# Fitting an antibody Fv to a molybdopterin synthase sulfur carrier subunit

The chemical problem at this site is that acidic side chains, polar loops and hydrophobic helix surface all sit close together. A binder has to cover the greasy parts while finding partners for any carboxylates and backbone groups it takes out of water. The target is the molybdopterin synthase sulfur carrier subunit from Betaproteobacteria. All structures and binding effects here come from computation, not experiment.

Target sequence: MLHILYFGHLVDALGTASEDFELPQTQTTVAGLCAILAERGAVWHEALIGNKSLKITVNKQFVDTDNLLKDGDEVAFVAFMVG

Starting Fv: VH: DVQLQESGPSLVKPSQTLSLTCSVTGDSITSRKWSWIRKFPGNRLEYMGYVYKDGTTYYNPSLKSRISITRDTSKNQYYLDLNSVTTEDTATYYCANTRDGYWGQGTLVTVSA VL: DIVLTQSPATLSVTPGNSVSLSCRASQSVSIVLHWYQQKSHESPRLLIKYASTLESGIPSRFRGRGRGTRFRLSINSVETEDFGMYFCQQSFSLPLTFGGGTKLEIK

Binder residues carry HC (heavy chain) or LC (light chain), and unprefixed residues belong to the target. Numbering is sequential along each chain, not an antibody scheme. Each variant is built on the running best and compared with it.

## Around the Q25–T29 loop

Bottom line on LC S91Y: poorer predicted binding. This CDR-L3 serine hydrogen-bonds to T29 through its backbone. Tyrosine keeps that bond, reaches A31 and T65, and hydrogen-bonds to D66. Meanwhile, HC T98 loses its bond to D66 and HC Y52 its bond to the V63 backbone, although other HC contacts form. The ring may be disturbing its neighbors more than it contributes.

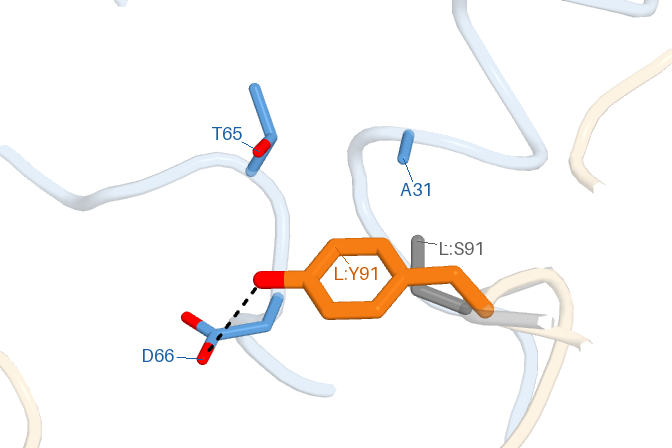
LC S91Y near A31, T65 and D66, with the old side chain gray, the new one orange and target residues blue. Here and below, any dashes link polar atoms that lie close in one sampled model; the text goes by what most predictions agree on, which may be fewer bonds.

The next variant combines HC Y50H with LC S30T/S93A. Predicted outcome: loss of affinity. LC S30 in CDR-L1 had a hydrogen bond to E39, whereas the threonine only grazes T65. LC A93 drops the serine's contact with Q27, and HC H50 in CDR-H2 loses the tyrosine's light touch on D66–L68. The whole Fv sits differently, so no single mutation can be blamed.

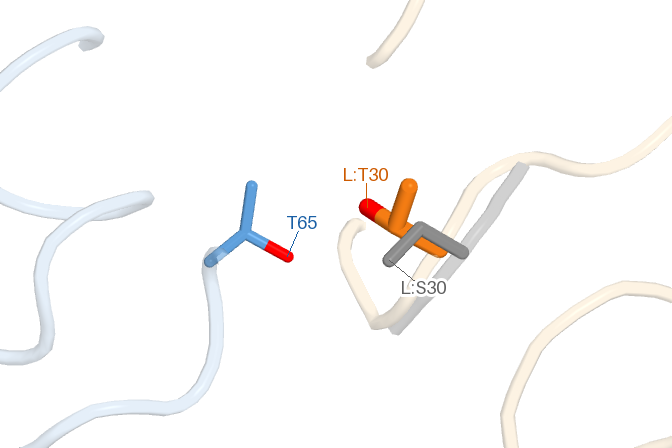
LC S30T near T65, with the old binder laid onto the new pose.

Now, when it comes to LC L96Y, modelled binding gets better. Leucine at this CDR-L3 position hardly reaches D66, while tyrosine is long enough to hydrogen-bond to it. Giving a carboxylate a hydroxyl partner is a plausible source of the gain. LC S30 and LC I31 also settle against A35, though HC Y52 lets go of V63. This becomes the running best.

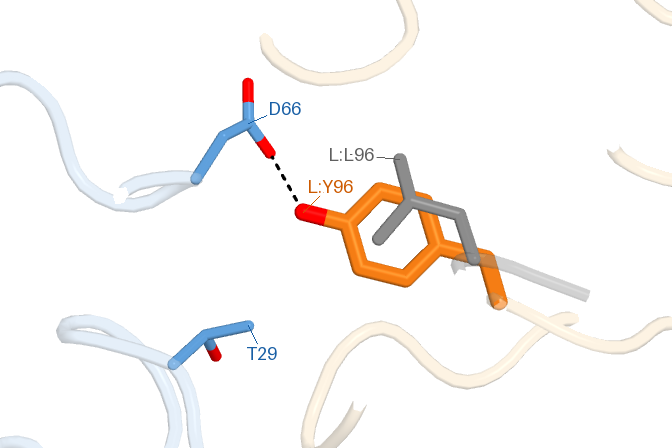
LC L96Y beside T29 and D66.

For LC Y50W/F92Y/S93V, the bottom line is weaker predicted binding. LC W50 in CDR-L2 adds A31 to the existing contact with I49. LC Y92 keeps the backbone bonds to T29 and the contacts with G32 and I36, but loses P24 and T28. LC V93 lies against the loop without the serine's hydrogen bond to Q25. A poorer fit along this loop could be responsible, but the three effects cannot be separated.

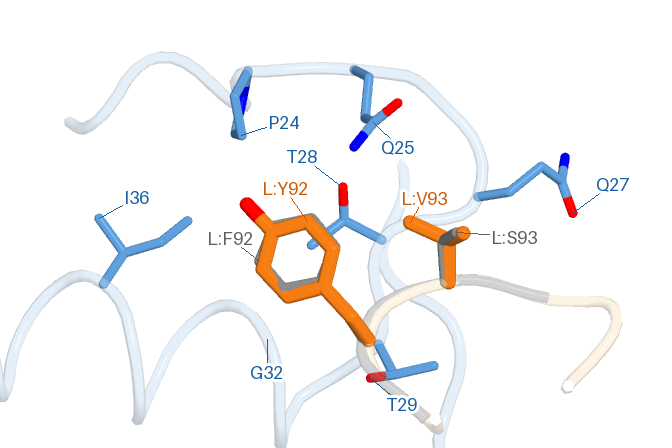
LC F92Y/S93V along P24, Q25, Q27, T29 and I36.

## The D64 and D66 patch

Take HC K33L/T98L/R99P. The prediction is a loss of affinity. HC K33 in CDR-H1 forms a salt bridge with D64, and leucine replaces it with nonpolar contact against D64, D66 and N67. In CDR-H3, where the old residues contributed little contact, HC L98 brushes D66 and HC P99 rests on it. Covering carboxylates with hydrocarbon probably costs hydration without offering anything back.

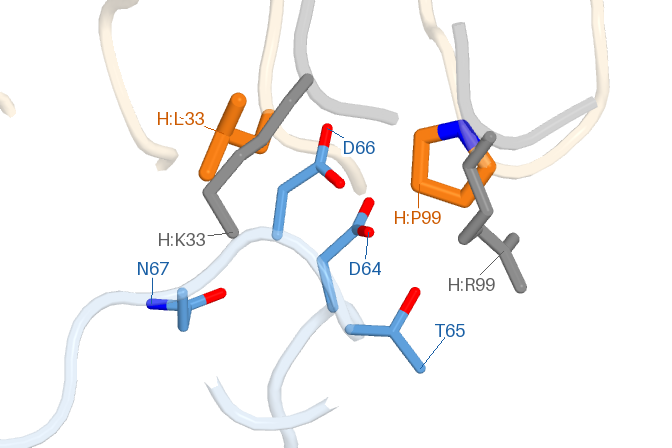
HC K33L/R99P facing D64, D66 and N67.

When it comes to HC K33S/R99A with LC S93T, computed binding improves. The salt bridge goes here too, but HC S33 hydrogen-bonds to both D64 and D66. HC Y50 and HC Y52 gain bonds to the backbone of the same stretch. HC A99 stays marginal, like the arginine, and LC T93 touches Q25 and Q27 without the old bond to Q25.

A short polar side chain may let the heavy chain close in on the aspartates, although no mutation is isolated here. All three join the running best.

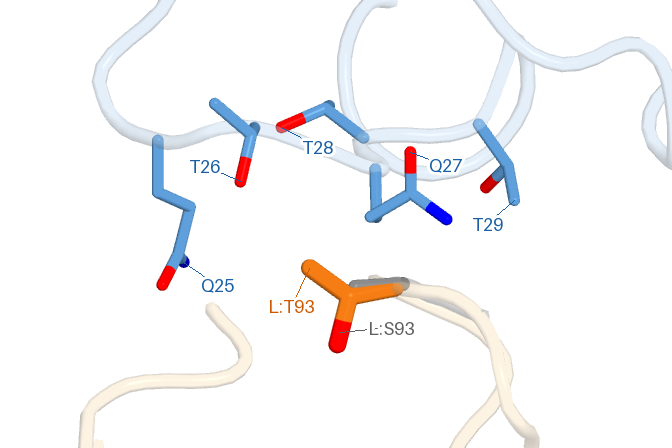
LC S93T beside Q25, Q27 and T29.

## From E39 across to L68

Bottom line on LC S30G: much poorer predicted binding. Serine hydrogen-bonds to E39 on the helix, and glycine has no side chain to do so. Nothing else shifts noticeably, which points to that hydroxyl, though glycine may also loosen CDR-L1.

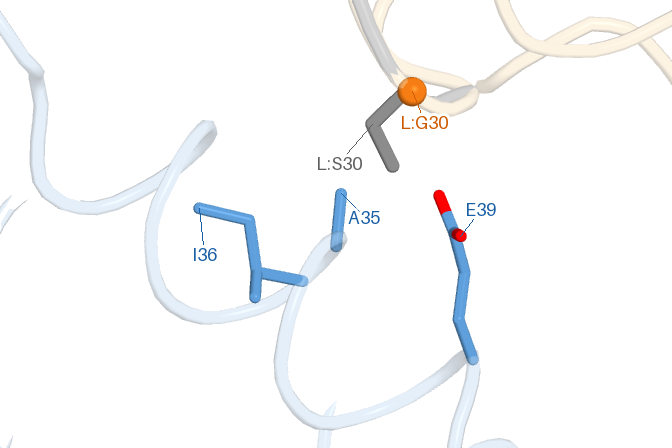
LC S30G opposite A35, I36 and E39.

Next is LC L94R, with a predicted drop in affinity. This CDR-L3 leucine lies against T29 and L68 and makes a backbone-to-backbone bond with Q27. Arginine keeps that bond and adds another to Q27, but leaves T29. A flexible, charged chain seems a poor match for the hydrophobic surface of L68.

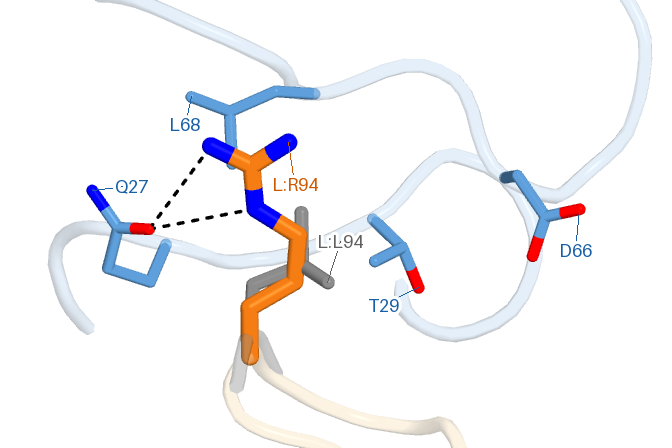
LC L94R among Q27, T29, D66 and L68.

As for HC Y50I with LC Q27R/L94F, modelled binding gets worse. HC I50 lacks the hydroxyl to bond with the D66 backbone, and LC R27 in CDR-L1 gives up the glutamine's bond to Q25. LC F94 holds onto Q27 and L68 but not T29. HC S33 also loses D66, while HC Y52 and HC T98 gain bonds to it. With so much rearranged, the cause stays open.

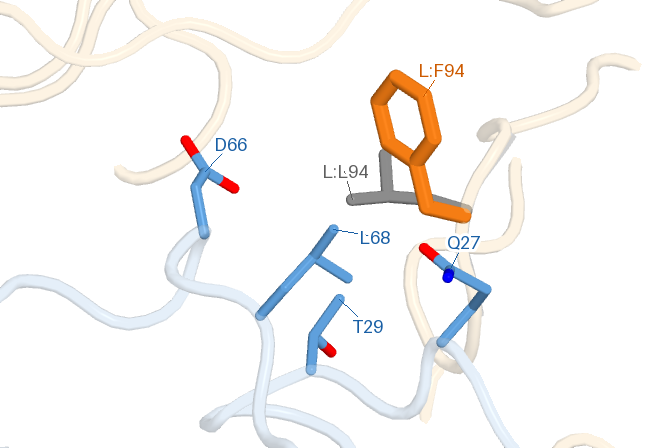
LC L94F near Q27, T29 and L68.

The bottom line on HC R32G/Y52W with LC Y50V is far weaker predicted binding. HC W52 in CDR-H2 still covers V63, D64 and N67, but loses the tyrosine's contact with D66 and its bond to the D64 backbone. LC V50 is too short to sit properly on I49. HC position 32 only skims D64 either way, so the tyrosine replacements are the likelier culprits.

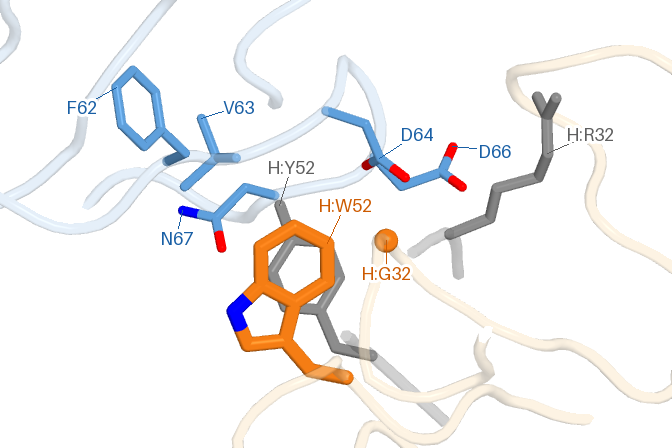
HC R32G/Y52W near V63, D64, D66 and N67.

Then there is LC L94Y. Predicted outcome: lower affinity. Tyrosine preserves the leucine's contacts and adds a bond to the D66 backbone. However, HC Y50 loses its own bond to that backbone, and HC S33 loses hold of D66. The ring appears to intrude on a spot the heavy chain already serves.

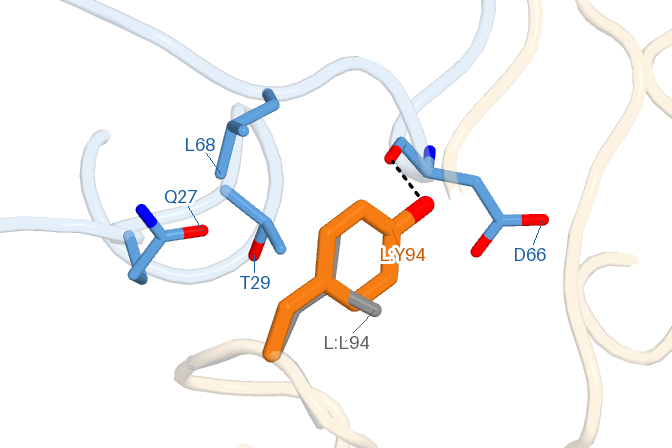
LC L94Y beside Q27, T29, D66 and L68.

With HC R32D/A99Y and LC L94T, binding is expected to get worse. HC D32 puts a negative charge near D64, and HC Y99 merely grazes T65 despite its size. LC T94 gains a bond to Q27 but no longer rests on T29 or L68. Both charge repulsion and the lost nonpolar contact are reasonable suspects.

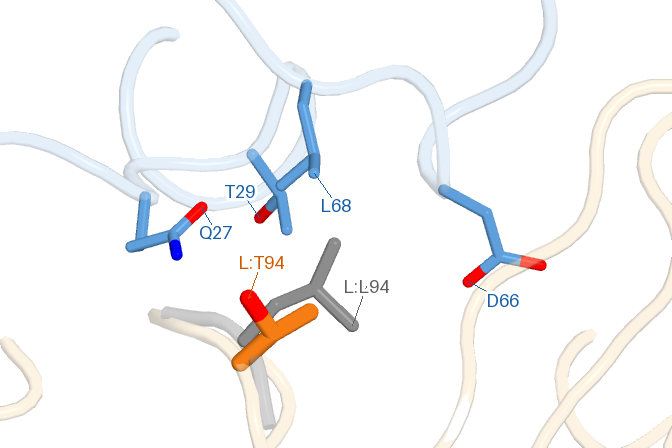
LC L94T near Q27, T29 and L68.

Bottom line on LC L94P: improved predicted binding. Proline has no backbone NH, and the backbone bond to Q27 disappears. Its ring sits against Q27 and L68, and neighboring LC T93 now bonds to the Q27 backbone. Contact with T29 goes, as do HC bonds to D64 and D66, so the contacts alone don't explain the gain. Proline may hold CDR-L3 in a suitable shape while staying compact and nonpolar. It enters the running best.

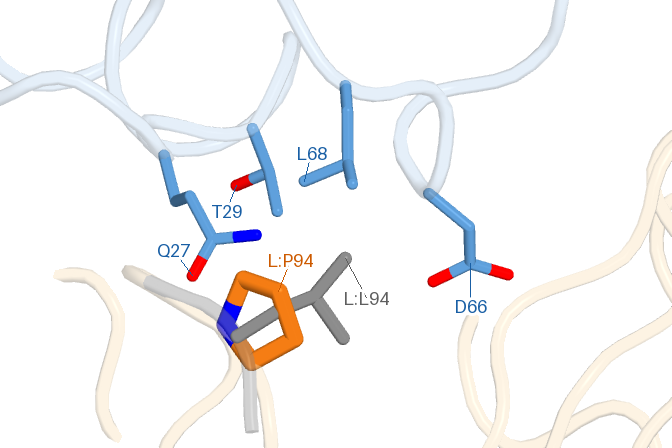
LC L94P among Q27, T29 and L68.

## The helical face and its neighboring loop

For LC V32A, the predicted outcome is a gain of affinity. Valine in CDR-L1 presses on A31, whereas alanine only brushes A31 and A35. LC S30 now rests on A35 and hydrogen-bonds to the backbone of A35 and I36. Removing bulk apparently lets the loop approach the helix more closely. This mutation is carried forward too.

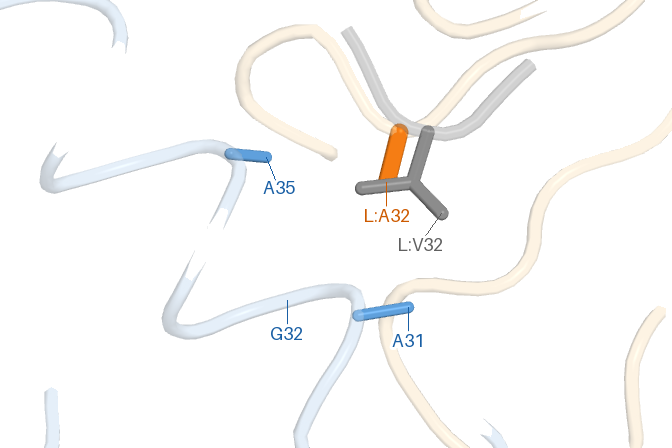
LC V32A facing A31, G32 and A35.

Now, when it comes to LC T53V, modelled binding stays about where it was. Both side chains at this CDR-L2 position are at the fringe of H45 and I49, so swapping a hydroxyl for a methyl has little to act on. The running best keeps threonine.

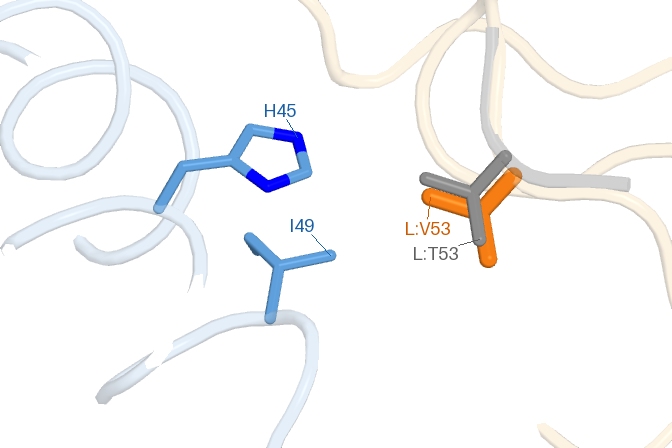
LC T53V near H45 and I49.

Bottom line on LC Y50L/F92V/Y96T: much poorer predicted binding. In the running best, LC Y50 covers A31, A35 and I49, LC F92 spans P24, Q25, G32 and I36, and LC Y96 bonds to D66. With all three rings gone, no reliable binding arrangement emerges, so the new contacts can't be described. The aromatics probably matter as a group, but their individual shares are unknown.

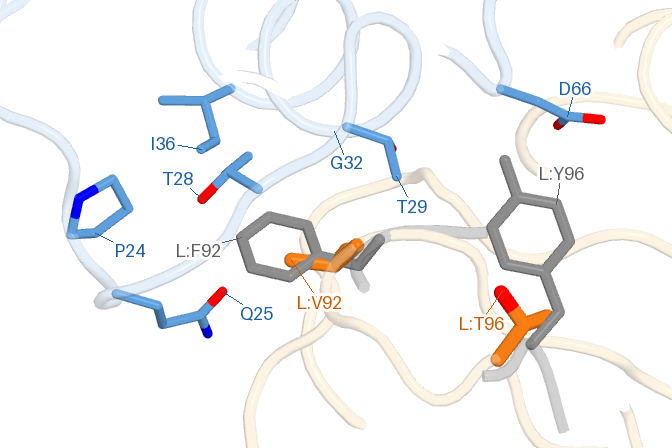
LC F92V/Y96T with P24, T29, I36 and D66.

Consider LC Q27H. Predicted outcome: essentially no change in affinity. Glutamine hydrogen-bonds to Q25, and histidine makes no lasting contact. That bond seems to be worth little, perhaps because water can substitute for it. The running best retains glutamine.

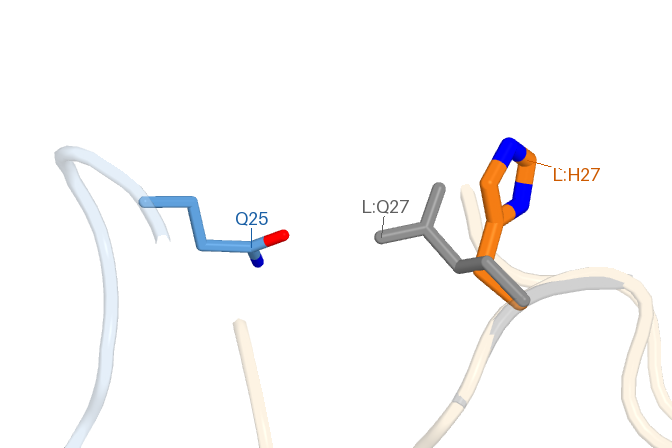
LC Q27H near Q25.

As for LC S91W, computed binding gets far worse. Tryptophan lies against D66 but loses the serine's backbone bond to T29. LC F92 also loses its backbone-to-backbone bond with T29 and its contact with Q25, and new HC bonds to D64 and D66 don't compensate. Together with the tyrosine result, this suggests there is too little room here for a large ring.

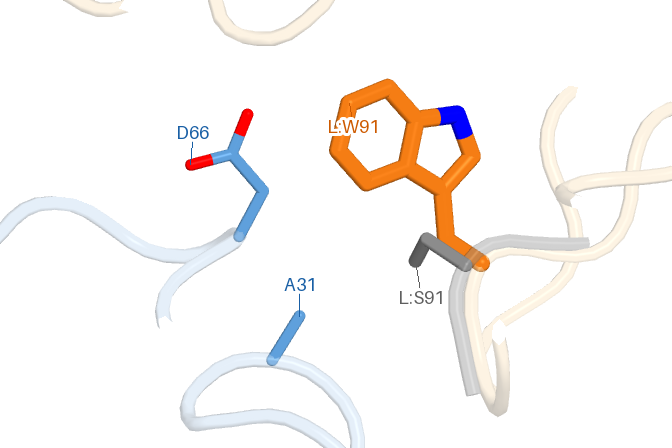
LC S91W beside A31 and D66.

## What this target wants

The overall best design carries HC K33S/R99A and LC V32A/S93T/L94P/L96Y. It is predicted to bind far better than the starting Fv, and its interface is modelled with confidence.

Final Fv: VH: DVQLQESGPSLVKPSQTLSLTCSVTGDSITSRSWSWIRKFPGNRLEYMGYVYKDGTTYYNPSLKSRISITRDTSKNQYYLDLNSVTTEDTATYYCANTADGYWGQGTLVTVSA VL: DIVLTQSPATLSVTPGNSVSLSCRASQSVSIALHWYQQKSHESPRLLIKYASTLESGIPSRFRGRGRGTRFRLSINSVETEDFGMYFCQQSFTPPYTFGGGTKLEIK

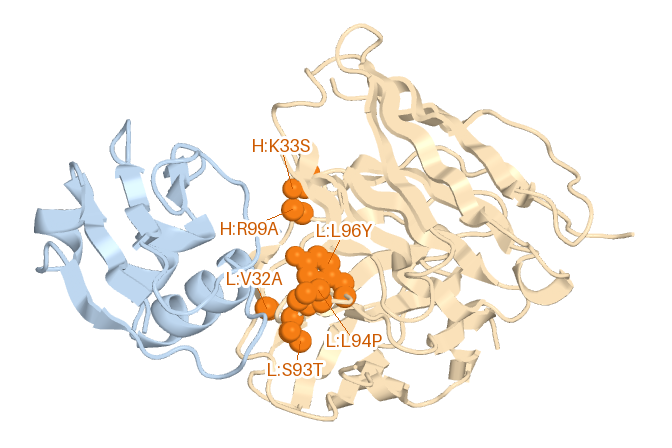
The whole final complex, with the target pale blue, the binder pale orange and side chains that differ from the start as orange spheres.

The predictions favor a CDR-L3 that lies closely along Q27–T29. That means a small serine at LC 91, phenylalanine at LC 92 reaching G32 and I36, and proline at LC 94 against L68. On the helical face, they favor an aromatic at LC 50 over A31, A35 and I49, with a small residue at LC 32.

At the acidic residues, they favor well-placed hydroxyls: LC S30 for E39, LC Y96 for D66 and, on evidence from a combined variant, HC S33 for D64. HC Y52 lies alongside, against D66 and N67. LC 27 and LC 53 look tolerant of the modest swaps tried.

The predictions argue against large rings at LC 91, bulky or charged residues at LC 94, glycine at LC 30 and stripping out the light-chain aromatics together. Less directly, they discourage hydrocarbon or negative charge against D64 and D66. An added contact is worth checking for what it displaces nearby.